# Substitutions in a nanobody against a Pseudomonas aeruginosa acyl-CoA dehydrogenase family protein

The binder covers a mostly helical surface, with adjoining loops, on an acyl-CoA dehydrogenase family protein from Pseudomonas aeruginosa. Charged and polar side chains share this surface with several leucines and glycines.

Target sequence: MDFNLDDSQKKLARQIAETCRERLPERPTAHFSPEQWAVCGEAGLLGLSIPRDYGGQGLGALSTAVAMHAFGHSCADMGLVFAAAAHQFACAMPIVEFASESLRRDLLPKMASGCCR

Starting binder, a 125-residue nanobody (VHH): QVQLVESGGGSVQAGGSLRLSCVASGDTFDEYTVGWFRQAPGKEREGVAALNGVIRRPYYADSVKGRFTVSLDNAKNTVYLQMNSLKPEDTALYYCAATMQFTTRWYLERLYKYWGQGTQVTVSA

Structure prediction before any mutation:
């Protein structure tokens, strides 16, 4: 890959944008919505870099950044986008990198789906 | 905007193999999630397998895992469903479908905008 986004990354951004347009609100909300969180989980937006063996999308860092940028650009609810980012990067990815296999197997599928405990 | 044509159906004895093809025109599969659905006589249509062509992420129904493989040939703009170890229960009309959504709910028919006409698979005992 070069410095420019490759065609697959541009296509990923379009696919994310279309998903947000079809399934997420056109206007921001004032508070957390469990329904919108469930949509994010169903779309796979909560486990972008979580390995596929644990129920994630298994994206590399650059493709994950592309997906999150497209999500942030396309979703009117910036609180939702921020919560999804914190969920993944502050919580899930430390578990991917540092947790025992037992803990990864217990937690990561739930985090990817949005059913985190 | 995208048109889908399935082929490769036919009759085979149990334990045999078939490969279904779905050829797209009007757009490329590497912008879509492509699903394979099947409908047996008297049954509701069900999801069998899918491939997110953008990120190359496959999905399978539990009933076909280990027996079926979905793949994409970009050069031919064709998605394949390789079906091995076929059983009489796999007898159905098989459909190819496409959606531009990024989703883990690949088996939900309502997400798919574009559908082929289907190809018959018959597995005799």
């Amino acid at each position: 890959m070069d410095f420019n986004l490759d065609d697959s990354q541009k296509k990923l951004a379009r696919q994310i944008a279309e998903t947000c347009r079809e399934r997420l609100p056109e206007r921001p909300t004032a508070h957390f919505s469990p329904e919108q969180w469930a949509v994010c989980g169903e779309a796979g937006l909560l486990g972008l870099s979580i390995p596929r063996d644990y129920g994630g999308q298994g994206l590399g860092a650059l493709s994950t950044a592309v997906a999150m940028h497209a999500f942030g650009h396309s979703c009117a609810d910036m609180g939702l986008v921020f919560a999804a980012a914190a969920h993944q990067f502050a919580c899930a990815m430390p578990i991917v990198e540092f947790a025992s296999e037992s803990l990864r197997r217990d937690l990561l599928p739930k985090m990817a789906s949005g059913c985190c405990r | 905007q995208v048109q889908l044509v399935e082929s490769g159906g036919g009759s085979v004895q149990a334990g045999g193999s078939l490969r279904l093809s779905c050829v797209a025109s009007g757009d490329t599969f590497d912008e879509y999630t492509v699903g394979w659905f099947r409908q047996a006589p008297g049954k509701e249509r069900e999801g069998v397998a899918a491939l997110n062509g953008v990120i190359r992420r496959p999905y399978y129904a539990d009933s076909v895992k280990g027996r079926f493989t979905v793949s994409l040939d970009n050069a031919k703009n064709t998605v394949y469903l390789q079906m091995n170890s076929l059983k009489p229960e796999d007898t159905a009309l098989y459909y190819c479908a496409a959606t531009m959504q990024f989703t883990t709910r690949w088996y939900l028919e309502r997400l798919y905008k574009y559908w082929g006409q289907g190809t018959q698979v018959t597995v005799s005992a």

All structures and outcomes here come from computational prediction, not from an assay. Numbering is sequential along each chain and follows no antibody scheme. Each variant is compared with the parent sequence, the best design up to that point.

## Variant 1: N52S, R57F, Q101L

Introducing N52S, R57F and Q101L into the binder lowers its predicted affinity for the target. In CDR2, the shorter S52 loses the hydrogen bond from N52 to target Q15. F57 still lies against target R52, without arginine's like charge. In CDR3, L101 adds target T19 and E22 to the existing contact with target R23.

Elsewhere, binder I55 leaves target L59 and binder M100 leaves target E18. The losses appear to outweigh the new packing, and the starting sequence remains the parent.

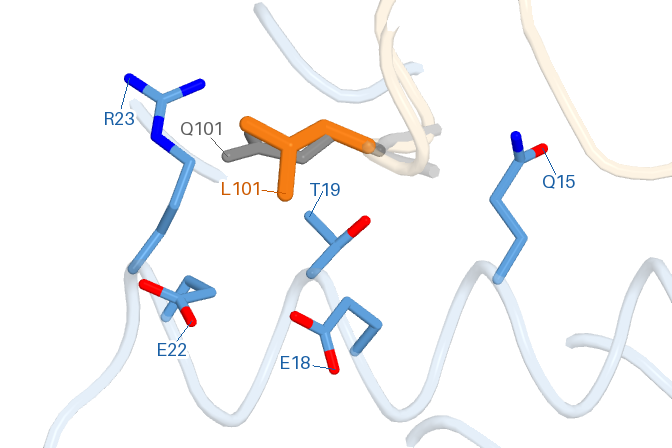
Q101L beside target T19, E22 and R23, with the old side chain gray, the new one orange and target residues blue. Here and below, any dashes link polar atoms that lie close in one sampled model; some don't hold up in repeat predictions, and the text doesn't count them.

## Variant 2: N52Q, F102R

As a variant of the parent sequence, N52Q/F102R is predicted to be a far weaker binder. In the parent, F102 nestles among target L12, Q15, I16, L45, L48 and Q57. Arginine would bring a charge into this largely nonpolar patch, and the longer Q52 could disturb the bond to target Q15. The variant cannot be placed reliably, so both explanations are conjecture. Neither substitution is kept.

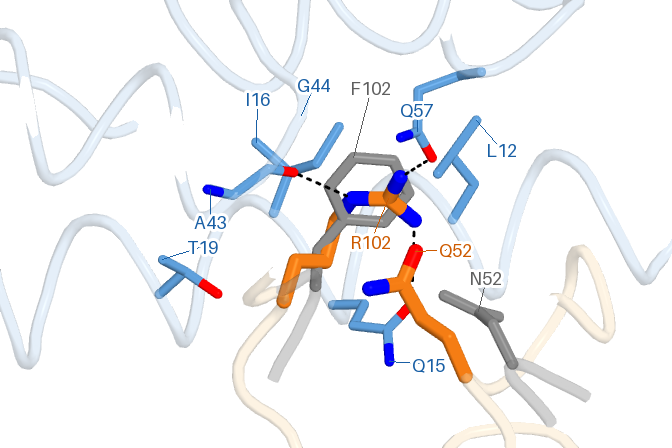
F102R and N52Q, shown with target L12, Q15, I16 and T19.

## Variant 3: M100A, F102L, T104N

After M100A, F102L and T104N, the binder shows a computed gain in affinity. A100 touches target E18 as methionine does in the parent. L102 covers less than the aromatic ring, resting on target Q15 and A43, but retains the backbone hydrogen bond to target T19.

N104 keeps the backbone pairing with target E42 and trades a second bond there for one to target Q57. Binder R105 also gains a backbone pairing with target E42, suggesting a better-seated CDR3. All three substitutions carry forward, with their contributions unresolved.

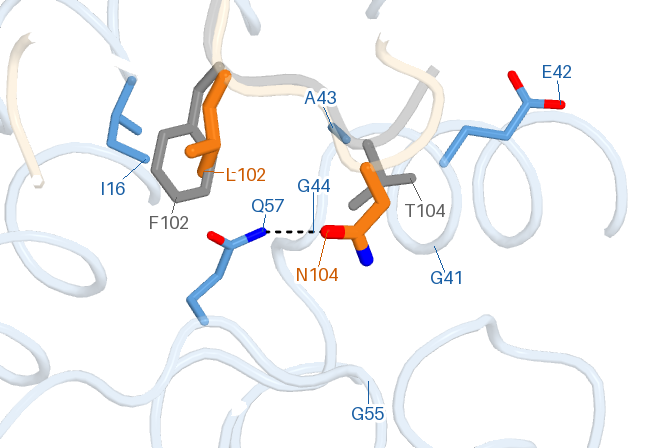
F102L and T104N among target I16, E42, A43 and Q57.

## Variant 4: I55V, R57Y, N104D

Variant I55V/R57Y/N104D is predicted to be affinity-lowering. D104 preserves the asparagine's bonds and adds a salt bridge to target R52. However, V55 loses isoleucine's packing against target L12, Q57 and L59 and its backbone bond to target R52. Y57 gives up a hydrogen bond to the backbone of target G56. The new charge pair seems insufficient to offset a looser CDR2, and the parent stands.

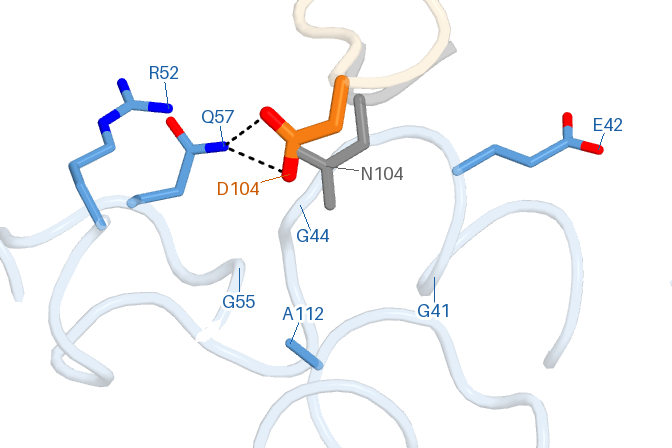
N104D with target E42, R52 and Q57.

## Variant 5: V54N, R57F

Introducing V54N and R57F sharply lowers modelled affinity. V54 sits against target K11, L12 and Q15, whereas the polar N54 hydrogen-bonds to target S8 and leaves L12 and Q15. F57 loses the bond to target G56.

The bonds from binder N52 to target Q15 and from binder I55 to target R52 also disappear, so the new polar contacts may come at the cost of displacing CDR2. The pair is dropped.

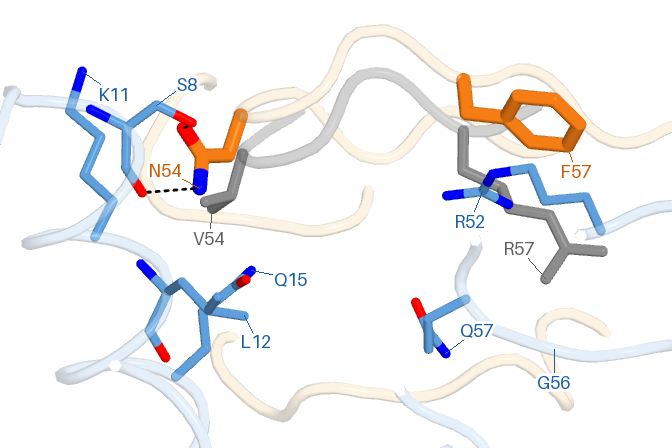
V54N and R57F with target S8, K11, L12, Q15 and R52.

## Variant 6: R56Y, R57N

Relative to the parent sequence, R56Y/R57N is a stronger binder in the prediction. R56 only grazes target R52, and Y56 makes no lasting contact. N57 stays against target R52 without a repelling charge, and exchanges the bond to target G56 for bonds to the backbone and side chain of target Q57.

The backbone bond to target R52 passes from binder I55 to P58, and binder L102 gains target G44 and Q57. The contacts point toward position 57, although no variant isolates it. Both substitutions enter the parent.

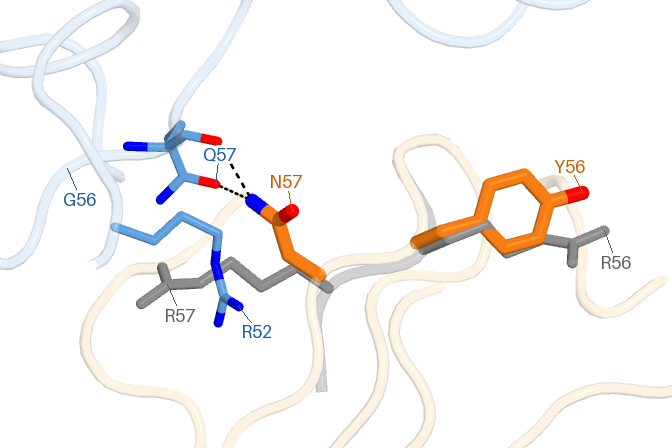
R57N and R56Y with target R52, G56 and Q57.

## Variant 7: N52V, I55V, P58K

After N52V, I55V and P58K, the binder shows a large predicted loss in affinity. Valine cannot reproduce the side-chain bond from N52 to target Q15, and V55 has less reach toward target L59. Replacing P58 may loosen the backbone that bonds to target R52. No dependable bound structure emerges to test these ideas, and the parent is unchanged.

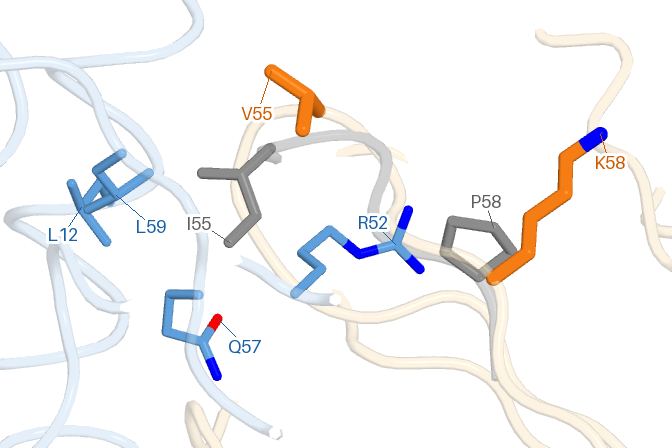
I55V and P58K with target L12, R52, Q57 and L59.

## Variant 8: D30W, N104T, R105V

Variant D30W/N104T/R105V is computed to be roughly affinity-preserving. W30 in CDR1 still touches target K11, and V105 still touches target E42, but both salt bridges go, as does the backbone bond at binder position 105. T104 retains its backbone pairing with target E42 while losing the bonds to target G41 and Q57. The two salt bridges appear dispensable in this combination. The substitutions are not adopted.

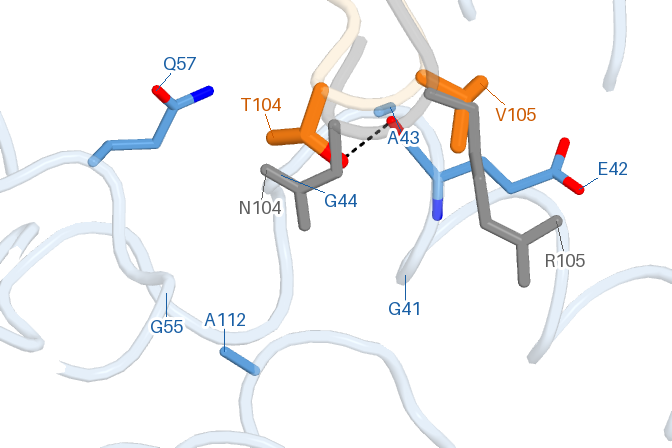
N104T and R105V with target G41, E42 and Q57.

## Variant 9: V54K, I55W

Introducing V54K and I55W greatly reduces expected affinity. Lysine would place a positive charge near target K11, where valine offers a compact nonpolar surface. Tryptophan may be too bulky for isoleucine's place on target L59. These inferences rest on the parent, which is retained, because the variant's position is uncertain.

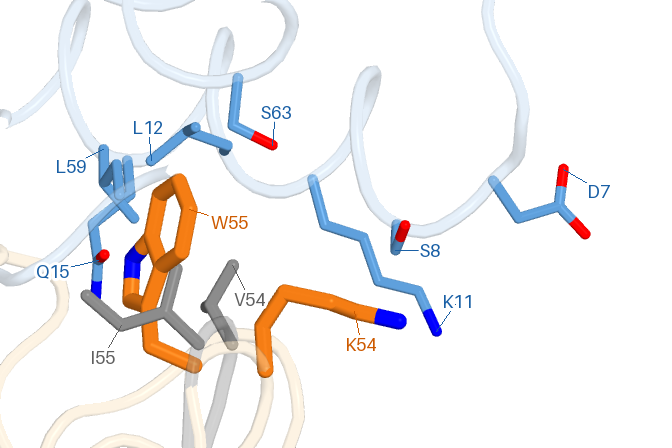
I55W and V54K, laid onto the parent's pose, with target K11, L12, Q15 and L59.

## Variant 10: E31D, N104H, R110H

As a variant of the parent sequence, E31D/N104H/R110H is modelled as a weaker binder. D31 preserves the contact with target K11 and the salt bridge to target R14. H104 still pairs with the backbone of target E42, but bonds to target G55 in place of G41 and Q57.

H110 sheds both the like-charge approach to target R23 and the salt bridge to target E42. Binder T103 also loses its backbone pairing with target A43. A less secure CDR3 is a plausible cause, and the parent stays.

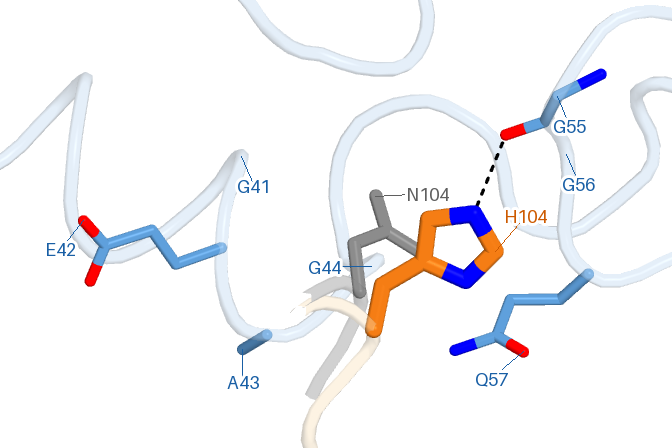
N104H with target G41, E42, G55 and Q57.

## Variant 11: N52S, Q101Y

After N52S and Q101Y, predicted affinity falls far below the parent's. Y101 retains glutamine's contacts with target T19, E22 and R23 and adds a backbone hydrogen bond to target Q15. S52, however, no longer holds Q15, and binder V54 also loses touch with it. Binder A100 leaves target E18. The new CDR3 bond apparently cannot replace the hold of CDR2 on this helix, and the variant is set aside.

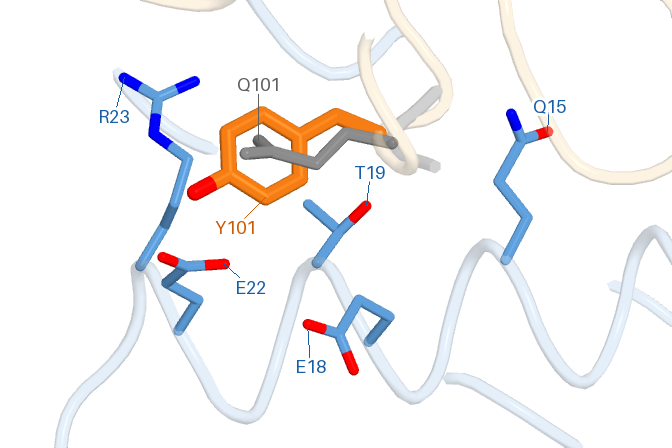
Q101Y with target Q15, T19, E22 and R23.

## Variant 12: P58V, R105K

Variant P58V/R105K is predicted to leave affinity about the same. V58 makes the same backbone bond to target R52, suggesting that the proline ring is not required. K105 keeps the backbone pairing and packing with target E42 without the salt bridge, consistent with variant 8. The parent remains in place.

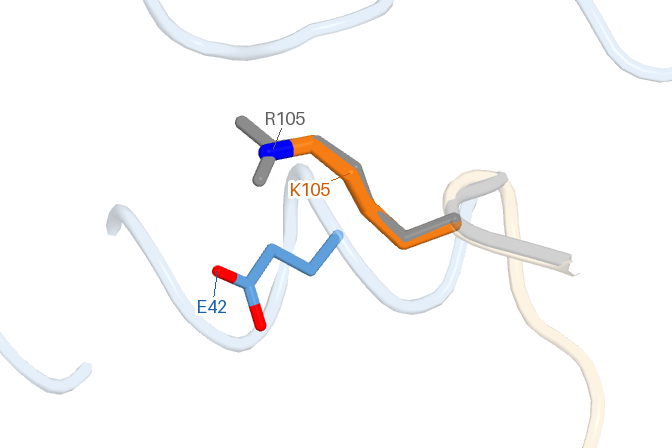
R105K beside target E42.

## Variant 13: N52S, A100Y

Introducing N52S and A100Y lowers computed affinity by a wide margin. Serine probably forfeits the bond to target Q15 again. Tyrosine may crowd target E18, although the long, flexible methionine fits there in the starting design. Without a reliable complex these effects cannot be separated, and neither substitution is kept.

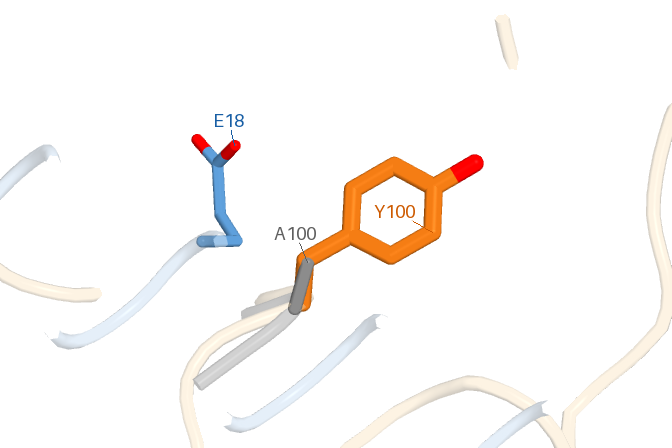
A100Y with target E18.

## Variant 14: T33I, Y56R, T103V

Compared with the parent sequence, T33I/Y56R/T103V is expected to bind more strongly. The substituted residues' own contacts do not explain this. I33, like threonine, only brushes target Q15, and the restored R56 has no stable partner. V103 loses threonine's bonds to the backbones of target E42 and A43.

Nearby, backbone pairings form between binder L102 and target Q15 and between binder N104 and target A43, while binder Q101 reaches target E18. CDR3 may therefore settle more favorably. All three substitutions carry forward.

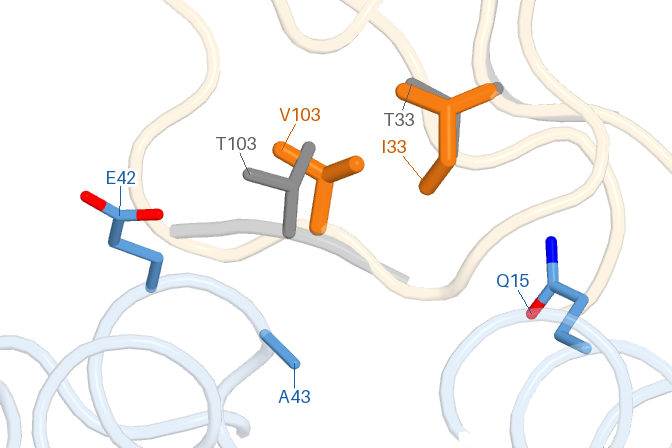
T103V and T33I with target Q15, E42 and A43.

## Variant 15: N52F, L102I, L108Y

After N52F, L102I and L108Y, the binder shows a steep loss in modelled affinity. Phenylalanine lacks the amide that bonds to target Q15. Isoleucine branches closer to the backbone than L102 and may fit poorly against target Q15, I16 and A43, while Y108 enlarges a residue resting on target E42. The complex is too uncertain to assign a cause, and the parent is kept.

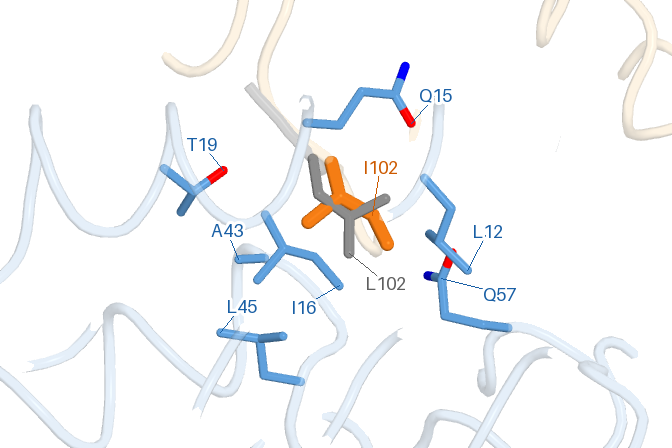
L102I with target Q15, I16, T19 and A43.

## The final design

Variant 14 is the overall best, with a confidently modelled interface and far better predicted binding than the starting design. Its net substitutions are T33I, R57N, M100A, F102L, T103V and T104N.

Final sequence: QVQLVESGGGSVQAGGSLRLSCVASGDTFDEYIVGWFRQAPGKEREGVAALNGVIRNPYYADSVKGRFTVSLDNAKNTVYLQMNSLKPEDTALYYCAATAQLVNRWYLERLYKYWGQGTQVTVSA

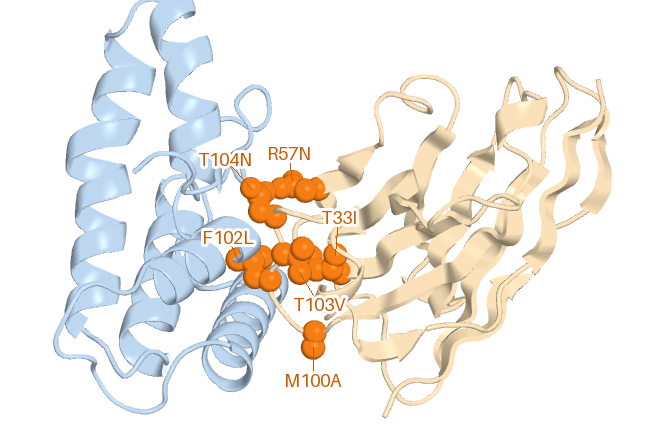
The whole final complex, with the target pale blue, the binder pale orange and side chains that differ from the start as orange spheres.

## What the target wants from a binder

In CDR2, the predictions favor asparagine at 52 to bond with target Q15, and branched nonpolar V54 and I55 against target L12 and its neighbors. Every variant that alters one of these fares worse, though always with accompanying substitutions. At binder position 57, they favor a neutral amide that can sit beside target R52 and bond to target Q57.

In CDR3, they favor leucine at 102 against target Q15, I16 and A43, and a loop whose backbone pairs with target E42 and A43. Asparagine suits binder position 104, with threonine tolerated. The salt bridges from binder D30 and R105 appear optional, while those from binder E31 to target R14 and from binder R110 to target E42 persist in the final design.

The predictions argue against replacing binder N52, putting polar or charged residues at 54, resizing I55, or placing a charge at 102. They do not favor an extra contact gained at the expense of the hold that CDR2 has on the target.